# Nanobody design against an HPt domain-containing protein

The nanobody covers a mostly helical surface of its target, an HPt domain-containing protein. The patch joins a stretch near the start of the target chain to its C-terminal end, and consists of leucine, isoleucine and proline side chains bordered by glutamates and other polar residues. All structures and binding outcomes here are computed, not measured.

Target sequence: MLILIFTRSTPISSLKNIPEELLPLIPGYLENRSKELLELRSLVSSNDLEGIKKIGHKLAGNAGSYGLPELGAIGAKLEESVIMDNINSLLNEYESLLKNYQEDISKL

Starting nanobody: QVQLQESGGGLVQAGGSLRLSCAASGSVSSRAIWTWYRQAPGKQREWVATMFSAGNIKYASSVEGRFTLSRDNAKNTVYLQMNSLKPEDTAVYYCNLFQYLTSYWGQGTQVTVSS

Predicted structure:
């Protein structure tokens, strides 16, 4: 039996949903998300839930149009979160996603 | 810490050619992504061309076929060969290097295309 089914069952790249014409915009988008992550960590330190919700809302709204739905999902969870331990876990996940996107874009 | 220096700008007649260089000092990752942007007076910055780390290159439609992006990894330098220049190509051209989720920018080099 050929293994073609496993090699083509799902795309494994985190960049699979990005239209090719948007690829040149991804580095700038990721850099801005990295700065935004630092801002979010500062908002956690100052216990500013409203600031966190506003950033979460914007992230949930814009990440899909860049083809990065996993970031959008983090945005939606941030928008709903009221517990700082949960928010800190989401920010760690956010950081890991950014590093993975950078790794994947480096393979182009 | 990376510092970028653009060079090669100048005044040229329409139909002419220029070659821009962007040299990086400091550590450049094998995963770095190089981009040229340009900005004409009173206009927003416009994307021109990107070279991804494995060598894939994308161009803005306004320059495709006329501009060629290349690199010399030994010199940590990218080049933008600009042929068949038009007055609308007049702008300050900026080099951008993206690595480690951070952009580094040059100071820009002026390109002026006279009719």
């Amino acid at each position: 039996m050929l293994i073609l089914i496993f090699t083509r069952s799902t795309p494994i790249s985190s960049l699979k949903n990005i239209p090719e014409e948007l690829l040149p915009l991804i580095p700038g988008y990721l850099e801005n998300r990295s700065k935004e992550l630092l801002e979010l960590r500062s908002l956690v330190s100052s216990n500013d839930l409203e600031g966190i919700k506003k950033i979460g809302h914007k992230l949930a709204g814009n990440a899909g149009s860049y083809g990065l739905p996993e970031l959008g999902a983090i945005g939606a969870k941030l928008e709903e979160s009221v517990i700082m331990d949960n928010i800190n876990s989401l920010l760690n996940e956010y950081e890991s996603l950014l590093k993975n996107y950078q790794e994947d874009i480096s393979k182009l | 810490q990376v510092q970028l220096q653009e060079s090669g700008g100048g005044l040229v007649q329409a139909g002419g050619s220029l070659r821009l260089s962007c040299a990086a000092s400091g550590s450049v990752s094998s995963r770095a992504i190089w981009t040229w942007y340009r900005q004409a007076p009173g206009k927003q910055r416009e994307w021109v061309a990107t070279m991804f780390s494995a060598g894939n290159i994308k161009y803005a439609s306004s320059v495709e076929g006329r501009f060629t992006l290349s690199r010399d990894n030994a010199k940590n330098t990218v080049y933008l060969q600009m042929n068949s220049l038009k007055p609308e190509d007049t702008a300050v051209y900026y080099c951008n290097l993206f690595q480690y989720l951070t952009s580094y920018w040059g100071q820009g080099t002026q390109v002026t295309v006279s009719s």

Numbering runs sequentially along each chain and follows no antibody scheme. Each variant is made from the parent sequence, meaning the best design up to that point, and is compared with it.

Variant 1. The prediction for I33E with S103K is that binding is sharply down. In the parent sequence, Ile33 of CDR1 rests against target Pro27 and Ile105, while Ser103 of CDR3 hydrogen-bonds to target Glu31. The variant cannot be placed reliably on the target. Burying a carboxylate against nonpolar residues is a plausible cause, though the effects of the two replacements cannot be separated.

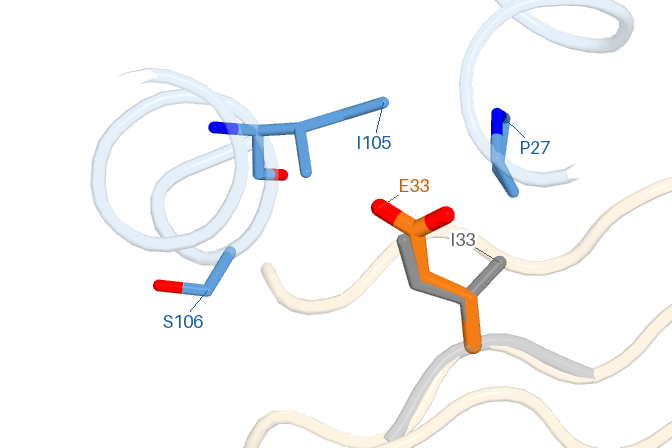
I33E laid onto the parent's pose near target Pro27, Ile105 and Ser106, with the old side chain gray, the new one orange and target residues blue. Dashes in these pictures mark polar contacts in a single prediction; some don't hold up in repeat predictions, and the text doesn't count them.

Variant 2. Predicted affinity for L101M is classed as compromised. Leu101 of CDR3 lies against target Ser34, Leu98 and Gln102. Methionine keeps the last two and trades Ser34 for target Leu30, but the backbone hydrogen bonds from binder positions 100 and 101 to Gln102 disappear. The branched leucine may hold this loop in place better than a flexible methionine does.

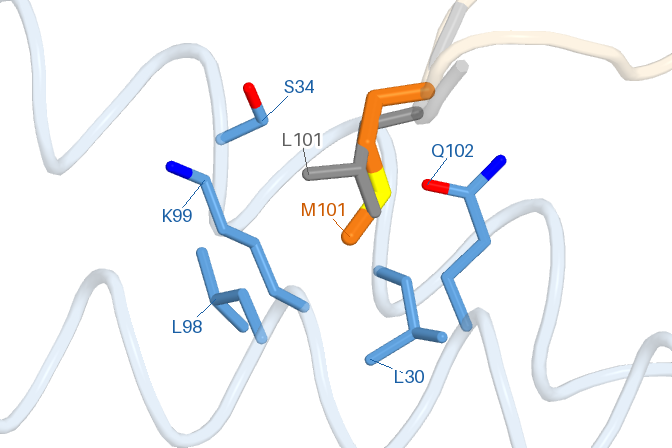
L101M among target Leu30, Ser34, Leu98 and Gln102.

Variant 3. Once G55V is introduced, the modelled interaction persists essentially unaltered. Gly55 of CDR2 only grazes target Leu108, and valine finds no lasting partner. Nearby, binder Phe52 and Ala54 stop packing against Leu108 and Ser53 loses its hydrogen bond to target Ser106, while binder Asn56 gains one to the Leu108 backbone and Phe98 reaches target Gln102. These shifts may roughly cancel, and the replacement is not kept.

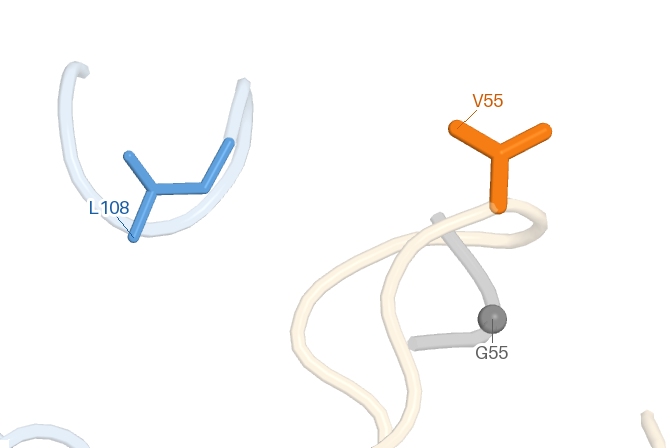
G55V beside target Leu108.

Variant 4. Expected affinity after F52W, Q99K and L101P stands far below that of the parent sequence. Phe52 of CDR2 normally sits among target Leu23, Ile105 and Leu108, whereas binder Gln99 only brushes target Gln102. No dependable complex emerges. Tryptophan may be too large, and proline may distort the CDR3 backbone, but neither idea is tested alone.

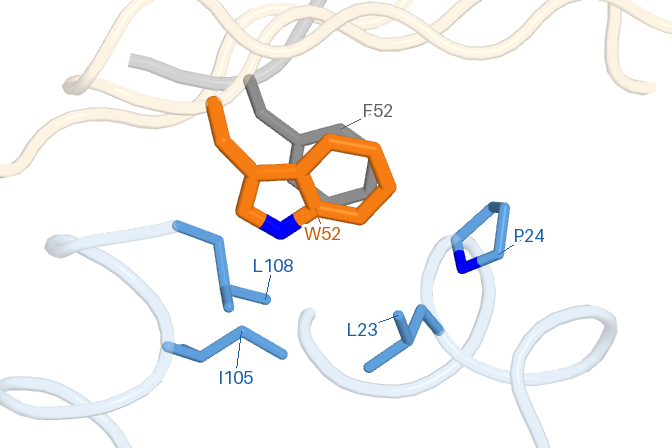
F52W with target Leu23, Pro24, Ile105 and Leu108.

Variant 5. The mutant carrying F52L, S53T and L101R is expected to bind far less avidly than the parent sequence. It shrinks the hydrophobic side chain at binder position 52, alters the serine that bonds to the backbone of target Ser106, and puts a charge where leucine meets target Leu98. Its binding geometry is uncertain, so the loss cannot be traced to one replacement.

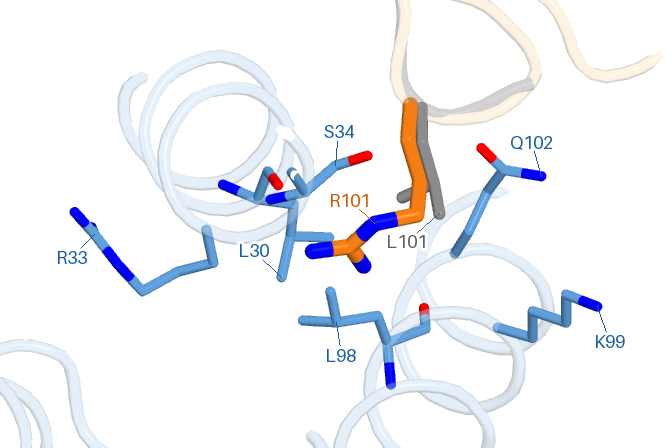
L101R laid onto the parent's pose, near target Leu30, Arg33, Ser34, Leu98 and Gln102.

Variant 6. For F98Y, Y100K and L101G, the call is that predicted binding is far down. Binder Phe98 originally leans on target Pro27 and Glu31, and Tyr100 and Leu101 hold target Gln102 through their backbones. The variant has no trustworthy placement. Glycine removes the leucine side chain and probably loosens CDR3, although the other replacements may also contribute.

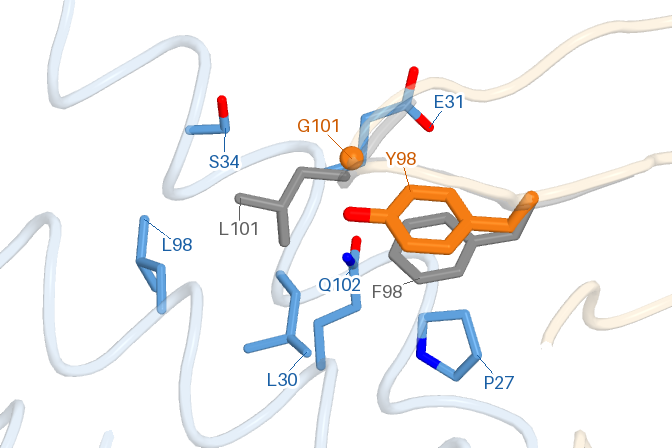
L101G and F98Y laid onto the parent's pose, with target Pro27, Glu31, Leu98 and Gln102.

Variant 7. Computed affinity for R31Y with L101Q is classed as severely compromised. Arg31 of CDR1 forms a salt bridge with target Glu103, which tyrosine cannot reproduce, and glutamine brings a polar amide to the site of binder Leu101. Either could matter, but the complex is too uncertain to show new contacts.

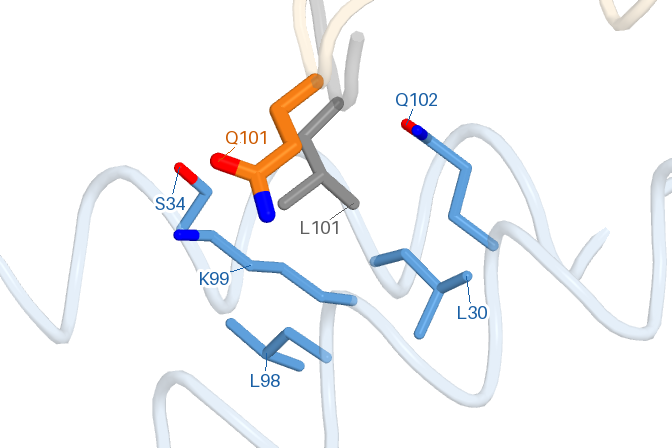
L101Q laid onto the parent's pose, facing target Leu30, Ser34, Leu98 and Gln102.

Variant 8. Once A54F and S103V are introduced, the modelled interaction weakens greatly. Ala54 of CDR2 touches target Lys107 and Leu108 and shares a backbone hydrogen bond with the latter, whereas phenylalanine retains only Lys107. Binder Val103 keeps the backbone bond to target Glu31 and reaches Pro27, but lacks the hydroxyl that serine offers Glu31. Binder Ile33 and Lys58 also slip off target Pro27 and Pro24, respectively, suggesting a poorer fit across the site.

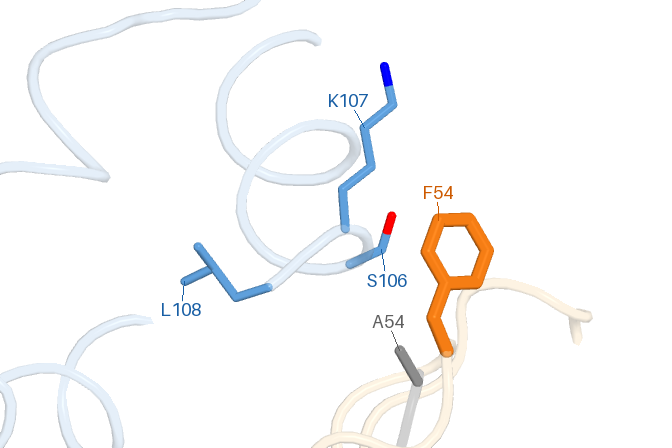
A54F next to target Ser106, Lys107 and Leu108.

Variant 9. Predicted affinity after T50S stands far below that of the parent sequence. Thr50 of CDR2 makes only glancing contact with target Pro24, and serine makes none that persists. Packing is also lost between binder Ala54 and target Leu108, and between binder Lys58 and Pro24. The threonine methyl may support neighbouring residues, but the contacts do not fully explain so large a drop.

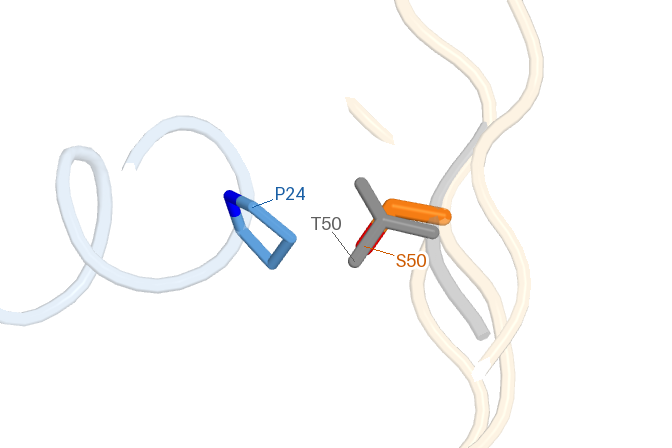
T50S near target Pro24.

Variant 10. The mutant with K58N and L101H is predicted to bind much less avidly than the parent sequence. Lys58 of CDR2 lies along target Pro24 and forms a salt bridge with Glu20, which a short, neutral asparagine cannot do. Histidine puts a polar ring in place of binder Leu101. No reliable arrangement is found, and the share of each replacement is unknown.

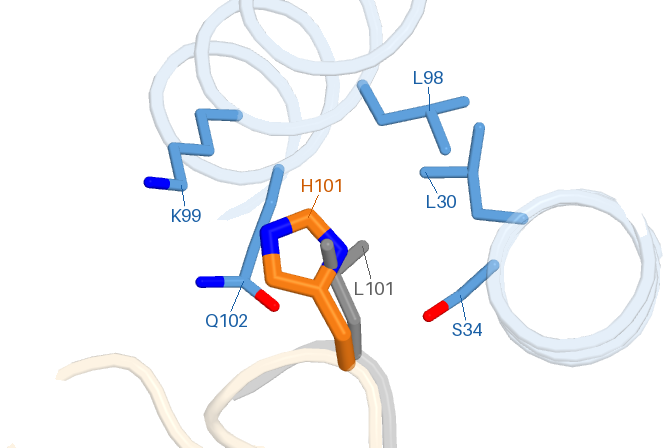
L101H laid onto the parent's pose, beside target Leu30, Ser34, Leu98 and Gln102.

Variant 11. The prediction for S53P with A54R is that binding is up. In CDR2, Pro53 stays against target Ser106 and Arg54 against target Lys107 and Leu108, although the hydrogen bonds made by the former serine and alanine are gone. The contacts alone do not explain the gain. Proline may stiffen the loop, or arginine may suit the carboxylate at the end of the modelled target chain. Both replacements enter the parent sequence.

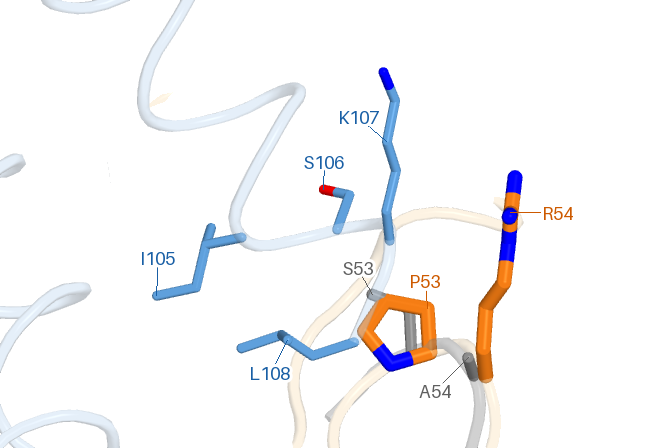
A54R and S53P with target Ile105, Ser106, Lys107 and Leu108.

Variant 12. Expected affinity for G55K is classed as essentially unaltered. Like the glycine before it, binder Lys55 merely skims target Leu108. Together with the earlier valine result, this suggests that side chains here point away from the interface. The parent sequence keeps glycine.

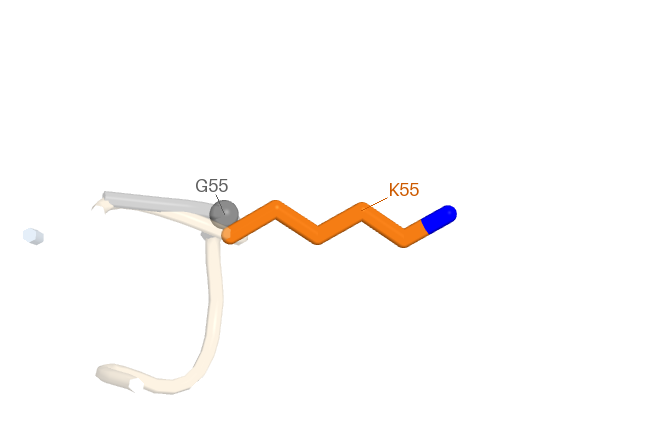
G55K, with no target residue close enough to be drawn.

Variant 13. Once F52Y, P53S and R54G are introduced, the computed interaction weakens. Binder Tyr52 hydrogen-bonds to the backbone of target Leu23 and touches Ile105 and Leu108, but gives up the packing that phenylalanine has with Leu23. Binder Ser53 and Gly54 bond to the backbone of target Ser106, while the arginine's contacts with Lys107 and Leu108 vanish. Binder Arg31 also comes close to the like-charged Lys107. The added hydrogen bonds apparently fail to offset these costs.

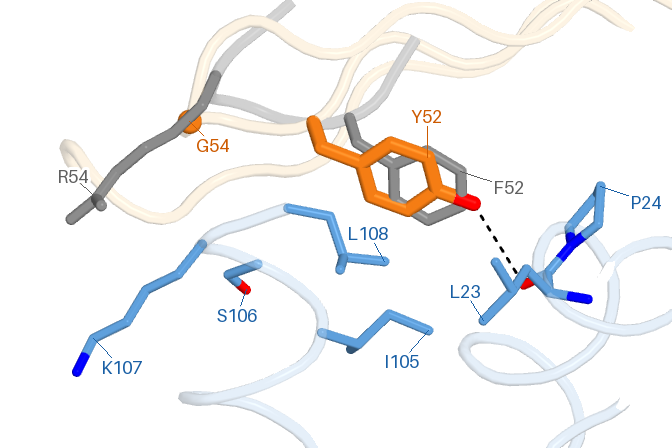
F52Y and R54G with target Leu23, Ile105, Ser106, Lys107 and Leu108.

Variant 14. Modelled affinity after L101W stands far below that of the parent sequence. Leucine fits against target Ser34, Leu98 and Gln102, whereas the tryptophan variant settles into no convincing position. The indole is probably too bulky. As with methionine, hydrophobic character alone seems insufficient here.

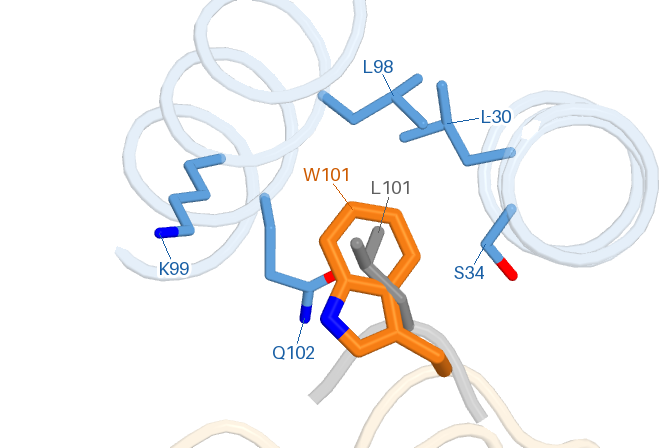
L101W with target Leu30, Ser34, Leu98 and Gln102.

Variant 15. The N56K mutant is predicted to bind more avidly than the parent sequence. Asn56 of CDR2 contacts target Leu108 and pairs with its backbone. Lysine preserves both interactions, extends along target Leu23 and forms a salt bridge with Glu20. Binder Gly55 gains a backbone bond to Leu108, although Leu101 loses touch with target Leu98. Lysine's long hydrocarbon stem and charged tip appear to suit a nonpolar patch with an acidic rim. N56K is carried forward.

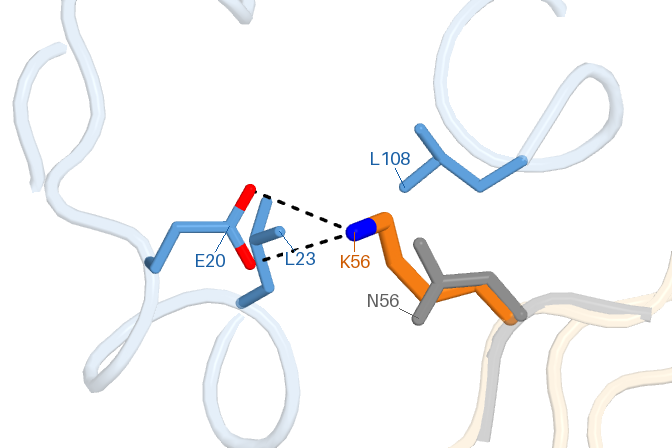
N56K with target Glu20, Leu23 and Leu108.

Variant 16. For R31Y with F52L, the call is that expected binding is steeply down. Binder Tyr31 still touches target Ser106 but has no salt bridge to Glu103, and binder Leu52 retains target Leu108 while losing Leu23. Binder Lys56 also leaves Leu23, and the backbone bonds from positions 55 and 56 to Leu108 break. The phenyl ring may therefore help to seat CDR2, though its role is not isolated.

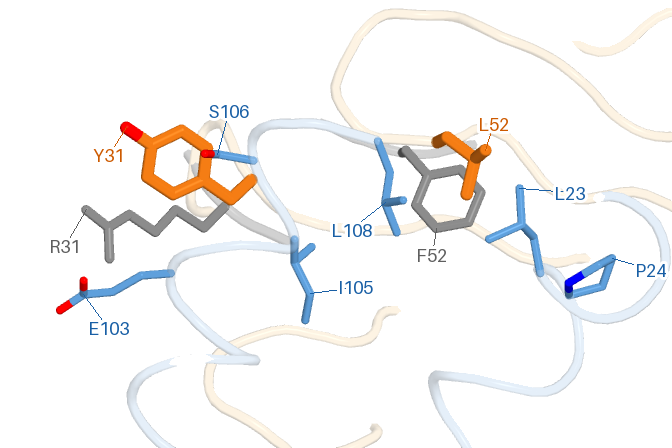
F52L and R31Y with target Leu23, Glu103, Ser106 and Leu108.

Variant 17. Predicted affinity for T102R is classed as about unaltered. Threonine and arginine at this CDR3 position both make only marginal contact with target Glu31, so the added charge yields no salt bridge. Binder Leu101 regains target Leu98 without evident benefit, and the replacement is not kept.

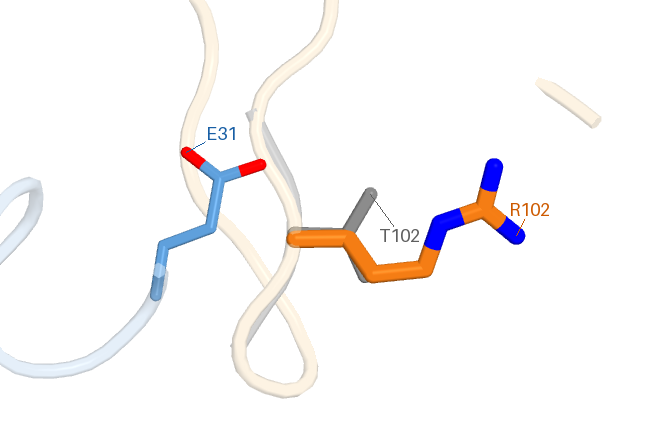
T102R near target Glu31.

Variant 18. Once P53G, G55V and F98W are introduced, the modelled interaction strengthens. Where binder Phe98 meets target Pro27 and Glu31, tryptophan spans Pro27, Leu30, Gln102 and Ile105 and hydrogen-bonds to the Pro27 backbone. In CDR2, Gly53 touches the target more lightly than proline, Val55 keeps the backbone bond to target Leu108, and Phe52 gains target Pro24. Binder Arg31 loses its salt bridge, and Arg54 its packing with target Lys107 and Leu108. The larger ring and its NH donor offer a plausible explanation, but no variant tests F98W alone. All three replacements are kept.

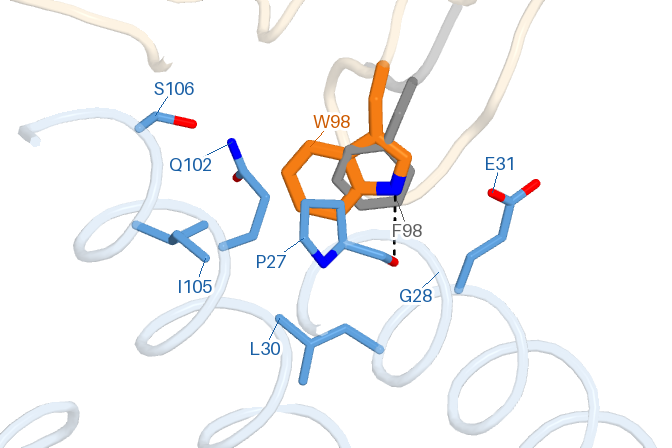
F98W among target Pro27, Leu30, Glu31, Gln102 and Ile105.

Variant 18 is the best design overall and is predicted to bind far better than the starting nanobody. Relative to the start, it carries S53G, A54R, G55V, N56K and F98W, and its interface is modelled with confidence.

Final nanobody: QVQLQESGGGLVQAGGSLRLSCAASGSVSSRAIWTWYRQAPGKQREWVATMFGRVKIKYASSVEGRFTLSRDNAKNTVYLQMNSLKPEDTAVYYCNLWQYLTSYWGQGTQVTVSS

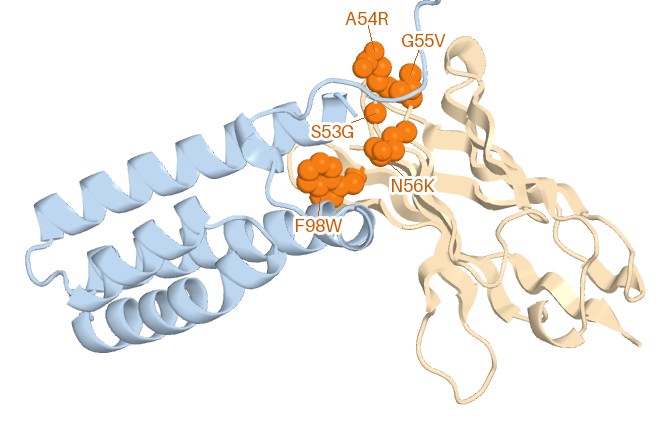
The whole final complex, with the target pale blue, the binder pale orange and side chains that differ from the start as orange spheres.

The predictions favor a binder that covers the target's nonpolar centre with closely fitting side chains. Binder Phe52 sits against target Leu23, Pro24, Ile105 and Leu108, binder Trp98 and Ile33 bridge target Pro27 and Ile105, and framework Trp47 covers Pro24. Leucine is preferred at binder position 101, where every variant that replaces it fares worse, including those with methionine or tryptophan alone. Binder Thr50 is also worth keeping despite its slight contact.

Around that centre, the predictions favor lysines at binder positions 56 and 58 facing target Glu20, a serine at 103 bonding to target Glu31, and a CDR2 backbone that pairs with target Leu108. Binder positions 55 and 102 tolerate the replacements tried, and the salt bridge from Arg31 appears dispensable in the final context. On the weaker evidence of combined replacements, the changes to avoid are a charge at binder position 33, phenylalanine at 54 together with loss of the hydroxyl at 103, and exchanging Phe52 for leucine, tyrosine or tryptophan.